The surface we are looking at today was a helical, largely acidic patch on a hemerythrin domain-containing protein from Mycolicibacterium. Among its aspartates and glutamates sat a histidine, an arginine and a few small nonpolar side chains, and an antibody Fv covered it. Every structure and outcome I describe was computed, and none was measured experimentally.

Here was the target: MPLLRDYIAEHERAVDHGREAVRALDRGELDAARQLVAAMFEELRSHWQGEENGLFAVMHDDDLYAEHIDPLVAEHRELAAFLEVVDLSDPDDQKRLRAEIEELYMHIAKEEDGLFPAALTALDGADWDAAMAGWQAAHPGREMIR

And here was the starting antibody: VH: EVKLLESGPGLVQPSQTLSLTCTVSGFSLTSFIVSWVRQPPGKGLEWIAAIDSDGDTYYNSALKSRLSINRDTSKSQVFLKMNSLQTEDTAIYFCTRSRKYSPLNYWGPGTMVTVSS VL: DIQMTQSPPSLSASLGDKVTITCQASQDIKEYLAWYQQKPGKAPRQLIRYVTILKLGTPSRFSGSGSGRDFSFSISNVASEDIASYYCLQFYSPWTFGAGTKLEIK

In silico complex, binder last:
Amino acid sequence: MPLLRDYIAEHERAVDHGREAVRALDRGELDAARQLVAAMFEELRSHWQGEENGLFAVMHDDDLYAEHIDPLVAEHRELAAFLEVVDLSDPDDQKRLRAEIEELYMHIAKEEDGLFPAALTALDGADWDAAMAGWQAAHPGREMIR
Amino acid sequence: EVKLLESGPGLVQPSQTLSLTCTVSGFSLTSFIVSWVRQPPGKGLEWIAAIDSDGDTYYNSALKSRLSINRDTSKSQVFLKMNSLQTEDTAIYFCTRSRKYSPLNYWGPGTMVTVSS
Amino acid sequence: DIQMTQSPPSLSASLGDKVTITCQASQDIKEYLAWYQQKPGKAPRQLIRYVTILKLGTPSRFSGSGSGRDFSFSISNVASEDIASYYCLQFYSPWTFGAGTKLEIK
């Protein structure tokens, strides 16, 4: 499904930036780590908007799926709140960033291994059209991966 | 289909105790939060009490001393009591459903309570 | 309890206008904020949750923004069916509505 390919590619880019930020921290390269965290956060913002107003919005009216979607959105907001104020010169924030990147892996697994397969079974063509429109609204001028 | 329906006495006298019932269907009280929200005529919405999926209770701090919320999960009912009624308690009372991470998403039609001598 | 200061208390708009309603929280509520529409004699209905997430079926001319303590709700291209009262709700701890904004179309 094209929309899911875009979400997965967005996950991969965000995780790649996060992994590289940790490597920069391991080398003591704080400015490089800051730039990589900023890039990760910028990718995550547009990605979250595309999920929340796209696939998640379409599935949320069904209690079966809303039960899983609501905690995922709360996780988006908690990570956003940290990334907004993170100070990598603070060793405690460095430690927390490493933990948050591990949490991001688990978060992505809930989406890619749980919610996305459920969507492939549950949604019809009109549902996918609505989800794609929500993704497109979050990414004006971009084309989906074929 | 998710449904919430309020029932109550309509007219009550000052100093008496209000008793309201919310009867729910289409979901289990052990899986969701049910709240009471009131609205005096011509005025805004006021959240007043909730009972969560574990049975823990929450109250608007300004009203807490007069409120009690309980449930009977086997009957799918949530109960609200409010002591020492005054004319200012005249309002439409709504029950509404939510989850821990999601705000009020289903509402009953409301029941009017008039406090008058 | 967290106080929500909503303004203005009323608005008068022409069809096609853009209107903006604000809510300010007495403390940081992150993005735990929703917007509700209520038409006379009806129960409220949710339009937006988590500041920016439109409930399915909400027209795209409705939008929200903000974080922390300061939040805005906008209707672009106001239509006659938008005549209603609008409320913010914080759902961080414990839940509190703003005082509401009555929208009228002239």

Numbering ran sequentially along each chain rather than by an antibody scheme, and I mark antibody residues VH or VL. At the outset, VH R97 and VH R99 in CDR-H3 both paired with target D63, while CDR-L2 lay across target E52, N53, V73 and R77.

The first mutant was VL E31W/R49S. VL E31, in CDR-L1, had formed a salt bridge with target R77, and the framework residue VL R49 had rested against target H60. Predicted binding after these mutations was greatly reduced. No reliable bound arrangement emerged, so I could not tell whether the bulky tryptophan, the missing arginine or both were responsible. The starting design stayed.

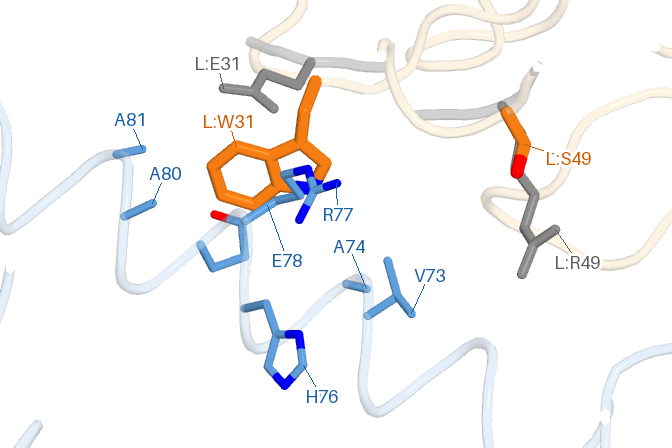
VL E31W/R49S is laid onto the earlier pose near target V73, R77 and E78, with old side chains gray, new ones orange and target residues blue. In every panel, a dashed line is a polar contact in that particular model; some don't hold up in repeat predictions, and the text doesn't count them.

VL E31G/F91W removed that same partner of target R77 and enlarged a CDR-L3 residue that had no lasting target contact. This pair made the antibody bind better in the prediction, and it became the best design so far. Neither new residue held a contact. VL L56 now touched target V58, while VL K30 lost its salt bridge to target E78. The bridge to target R77 was apparently dispensable, but the contacts did not explain the gain.

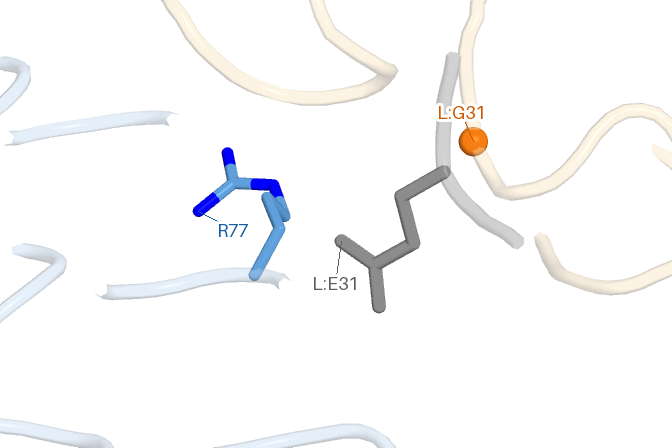
VL E31G is shown beside target R77.

VH F32K replaced a CDR-H1 ring that had leaned on target D63. Introducing the lysine lowered the predicted affinity, and it was dropped. It did form a salt bridge with target E67, but VL T52 lost a backbone hydrogen bond to target N53. An exposed charge pair may have been too little compensation for that bond and the ring's packing.

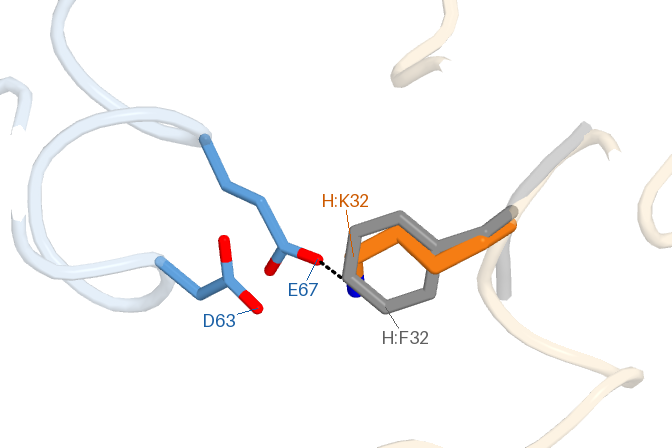
VH F32K is shown with target D63 and E67.

Next came VH S102Y with VL I53L. The serine, in CDR-H3, had hydrogen-bonded to target H60 and D70, and the isoleucine, in CDR-L2, had nestled against target E52 and V73. The computed effect, judged against the best design so far, was a large reduction in binding. The antibody could not be placed with confidence. Tyrosine may have crowded a small polar site, or leucine's different branching may have spoiled the fit.

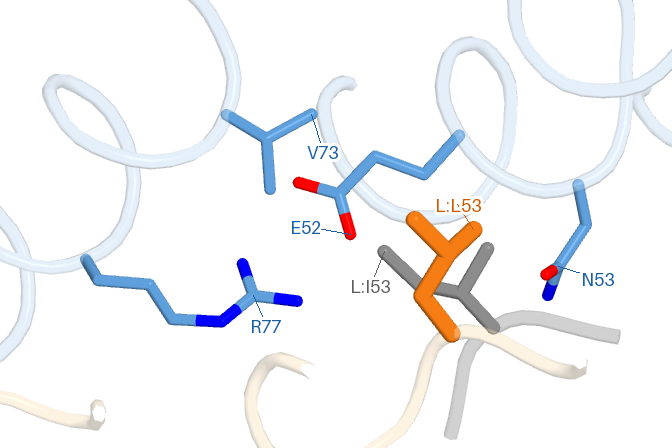
VL I53L is shown among target E52, N53, V73 and R77.

VH Y101E with VL R49H changed a CDR-H3 tyrosine lying over target D70 and A74, and the arginine that by then both touched and hydrogen-bonded to target H60. I'd call this pair a heavy loser for predicted binding. It gave no dependable complex. Putting a carboxylate beside target D70 was one plausible cause, and shortening the arginine was another.

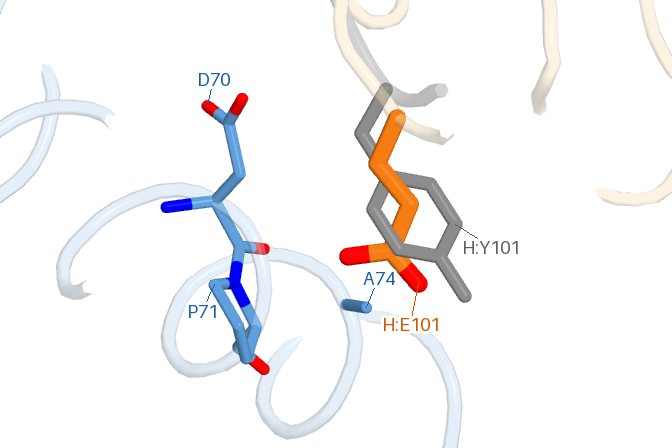
VH Y101E is shown with target D70, P71 and A74.

VH L104P altered a CDR-H3 residue with no persistent hold on the target. Modelled binding after this mutation improved, and the proline was carried forward. It made no regular contact itself, but VH Y101 picked up target P71 and VL Y50 picked up target A74. Meanwhile, VH S102 lost its hydrogen bond to target H60, and VL T52 and VL L54 lost their backbone bonds to target N53. Proline restricts the backbone, so it may have settled the loop into a shape that packed better.

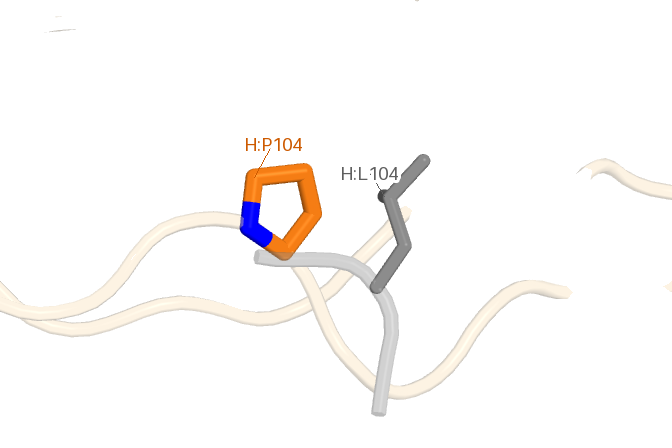
VH L104P is shown with no target residue near enough to draw.

VL I53P/L54V changed two neighbours in CDR-L2, the first seated against target E52 and V73, the second only grazing target N53. These mutations made the antibody bind far worse in the model. With no trustworthy complex to inspect, I could only suspect that proline distorted the loop or removed needed packing, though the valine may have contributed.

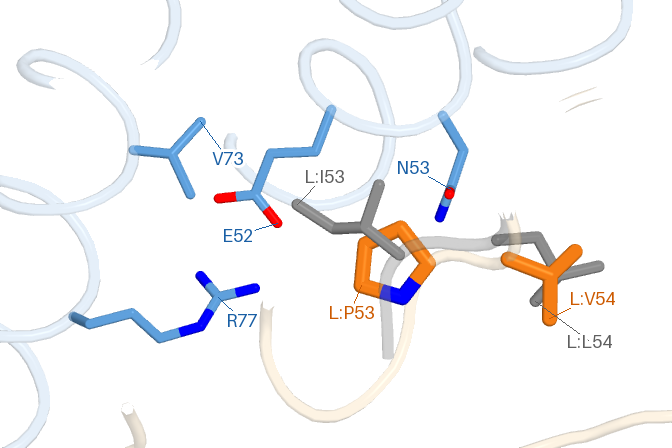
VL I53P/L54V is laid onto the earlier pose beside target E52, N53, V73 and R77.

VH Y101F with VL T52D took the hydroxyl off the ring covering target D70, P71 and A74, and replaced a CDR-L2 threonine hydrogen-bonded to target R77. Introducing them kept the predicted affinity about the same, and neither was adopted. Phenylalanine preserved the ring's contacts, suggesting that the hydroxyl mattered little. The aspartate formed a salt bridge with target R77 and a hydrogen bond with target Q49, but repulsion from nearby target E52 may have offset them.

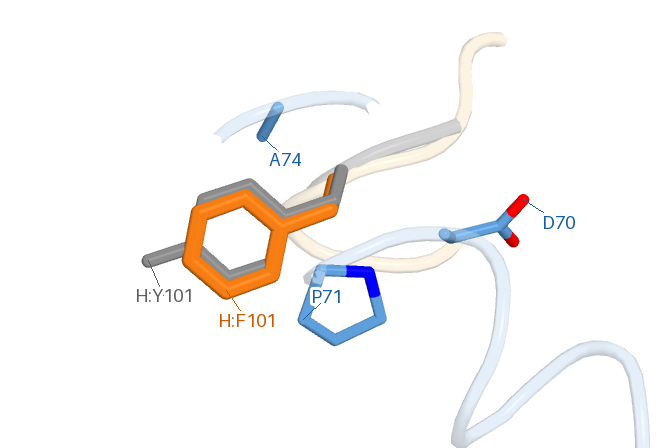
VH Y101F is shown against target D70, P71 and A74.

VH F32H with VL L56E exchanged the ring on target D63 and a CDR-L2 leucine on target D61. The computed effect on binding, relative to the best design so far, was an improvement, and both were kept. The histidine had no stable contact, and the glutamate lay against target D61 despite their like charges. VL Y32 gained packing against target E78, but the contacts offered no convincing explanation.

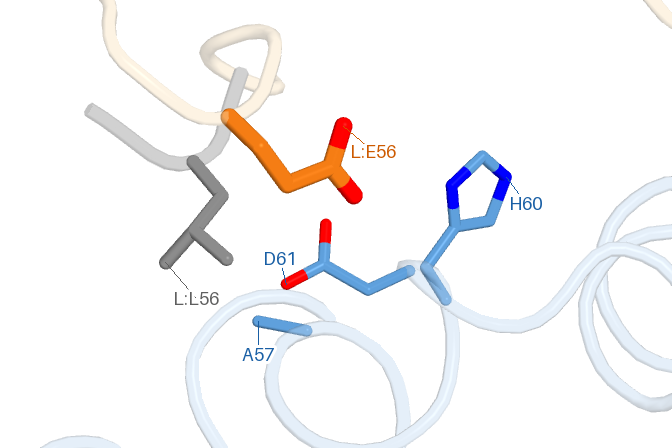
VL L56E is shown near target A57, H60 and D61.

VH N105E with VL L54Y changed positions in CDR-H3 and CDR-L2, neither of which then engaged the target consistently. I'd call this pair a predicted winner, and it became the best design so far. The glutamate just brushed target H60. VL Y54 and VL T52 made backbone hydrogen bonds to target N53, VL T52 also bonded to target Q49, and VL K30 recovered its salt bridge with target E78. In exchange, VL Y32 let go of target E78, and VH S102 lost its bond to target D70. The light chain may have seated itself better, though neither mutation could be credited alone.

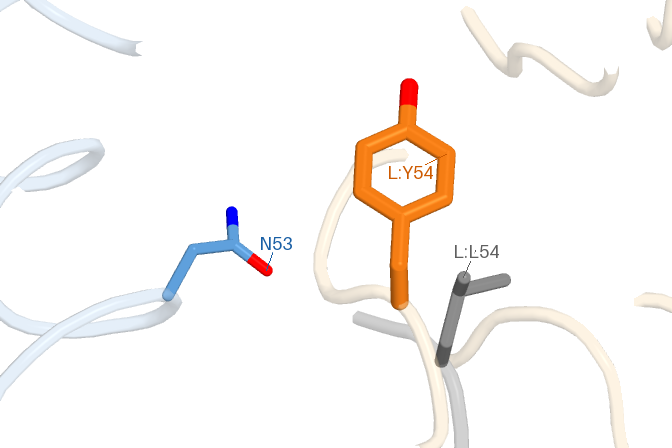
VL L54Y is shown beside target N53.

VH S102N enlarged a serine that now only skimmed target H60 and D70. Expected binding after this mutation was reduced, so serine stayed. The asparagine pressed against target D70 without adding a hydrogen bond. Perhaps this spot had little room for a larger polar group that found no partner.

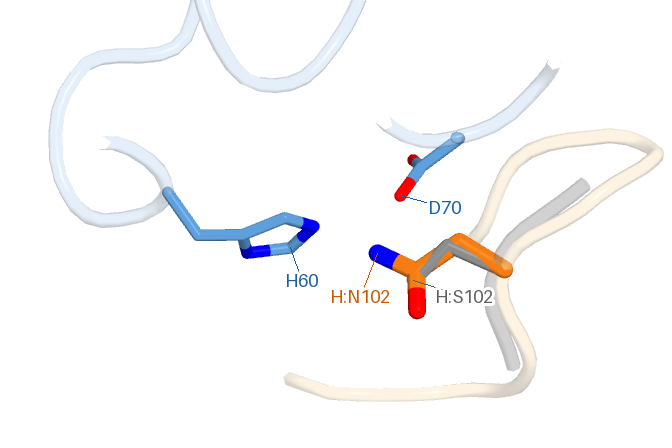
VH S102N is shown with target H60 and D70.

VL K30Y replaced the CDR-L1 lysine that lay along target E78 and A81 and paired with the glutamate's charge. It made the antibody bind worse in the prediction and was set aside. Tyrosine kept the contact with target A81 but lost target E78, while VL Y50 gained a contact with target A74. Packing apparently could not substitute for the salt bridge in this setting.

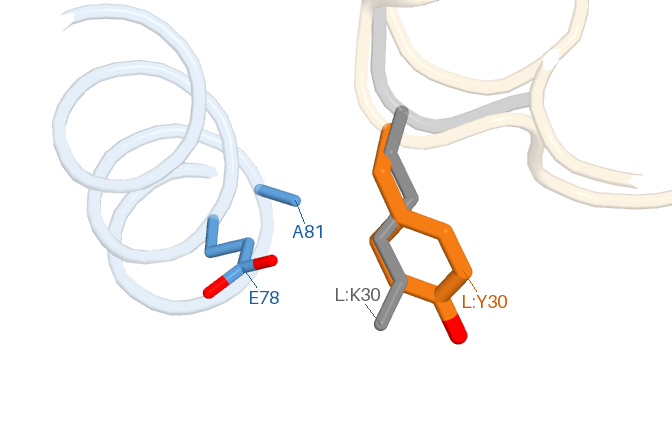
VL K30Y is shown with target E78 and A81.

VL R49N changed only the framework arginine that rested on target H60 and hydrogen-bonded to it. Introducing asparagine sharply lowered the predicted affinity. No credible binding geometry remained. Arginine's reach, and perhaps its positive charge near an acidic surface, seemed important, which also fitted the earlier mutants carrying serine or histidine here.

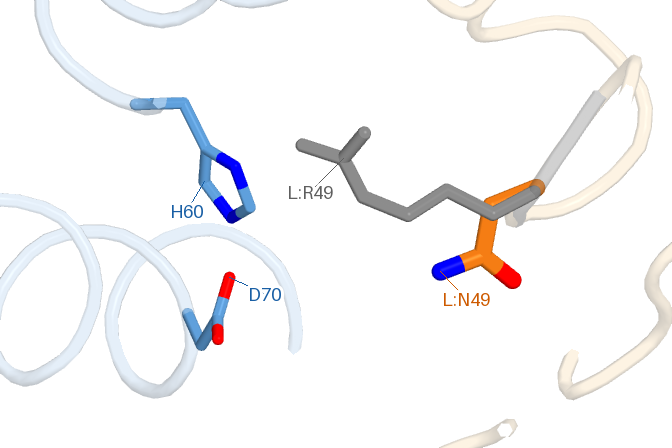
VL R49N is laid onto the earlier pose near target H60 and D70.

VH S102T with VL I53R revisited the serine at the fringe of target H60 and D70, and the isoleucine against target E52 and V73. The modelled effect, compared with the best design so far, was a large loss of binding. The placement of the antibody became uncertain. A long, charged arginine may have suited target V73 and nearby R77 poorly, but I could not separate that from threonine's added bulk.

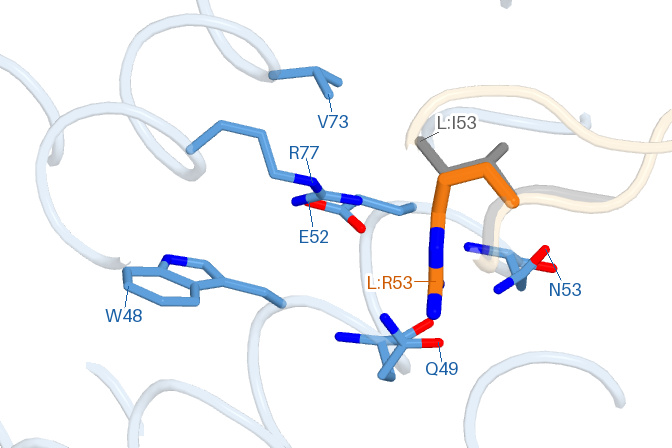
VL I53R is shown among target W48, E52, V73 and R77.

VH R97H with VL E56N replaced an arginine paired with target D63 and the glutamate sitting close to the like charge of target D61. I'd call this pair a loser for predicted binding, by a wide margin. The asparagine touched and hydrogen-bonded to target D61, but the histidine held no contact, and VL K30 lost its bridge to target E78. Losing those salt bridges probably outweighed any relief from repulsion.

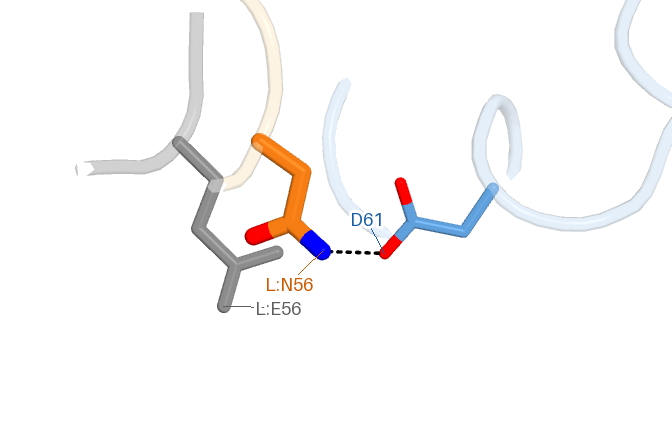
VL E56N is shown beside target D61.

The best design overall therefore carried VH F32H/L104P/N105E and VL E31G/L54Y/L56E/F91W. It was predicted to bind far better than the start, with a confidently modelled interface in which VH H32 did rest on target D63.

Its sequence was: VH: EVKLLESGPGLVQPSQTLSLTCTVSGFSLTSHIVSWVRQPPGKGLEWIAAIDSDGDTYYNSALKSRLSINRDTSKSQVFLKMNSLQTEDTAIYFCTRSRKYSPPEYWGPGTMVTVSS VL: DIQMTQSPPSLSASLGDKVTITCQASQDIKGYLAWYQQKPGKAPRQLIRYVTIYKEGTPSRFSGSGSGRDFSFSISNVASEDIASYYCLQWYSPWTFGAGTKLEIK

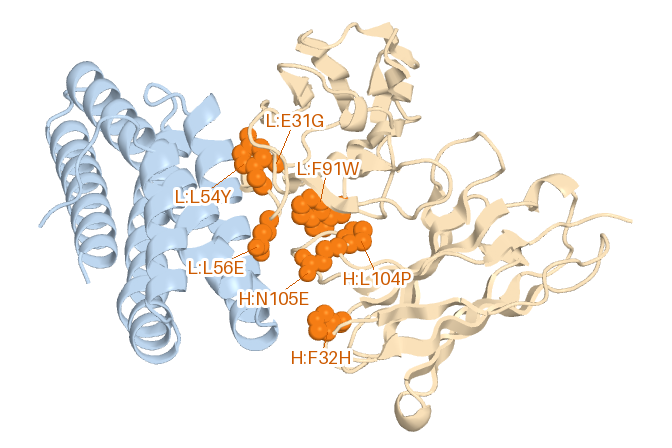
The whole final complex is shown with the target pale blue, the antibody pale orange and the side chains that differ from the start as orange spheres.

So what did this target want from a binder? The predictions favored long, positive side chains at particular places: VH R97 at target D63, VL K30 at target E78 and, most clearly, VL R49 at target H60. They also appeared to favor an aromatic ring at VH 101 over target D70, P71 and A74, a small serine at VH 102, and isoleucine at VL 53 against target E52 and V73, although the ring and the isoleucine were never changed alone. VH R99 at target D63 and VL Y50 on target V73 and R77 also carried the interface but were never varied, and CDR-L2 added hydrogen bonds to target Q49 and N53.

The predicted gains came around that core, often at positions with little direct contact. The changes to avoid, by these predictions, were shortening VL R49 or VH R97, trading away VL K30, enlarging VH S102, and probably disturbing VL I53 or putting an acid at VH 101. Overall charge was a poor guide: on this acidic surface, a mutant with a new lysine salt bridge was predicted to bind worse, while two that added glutamates were predicted to bind better.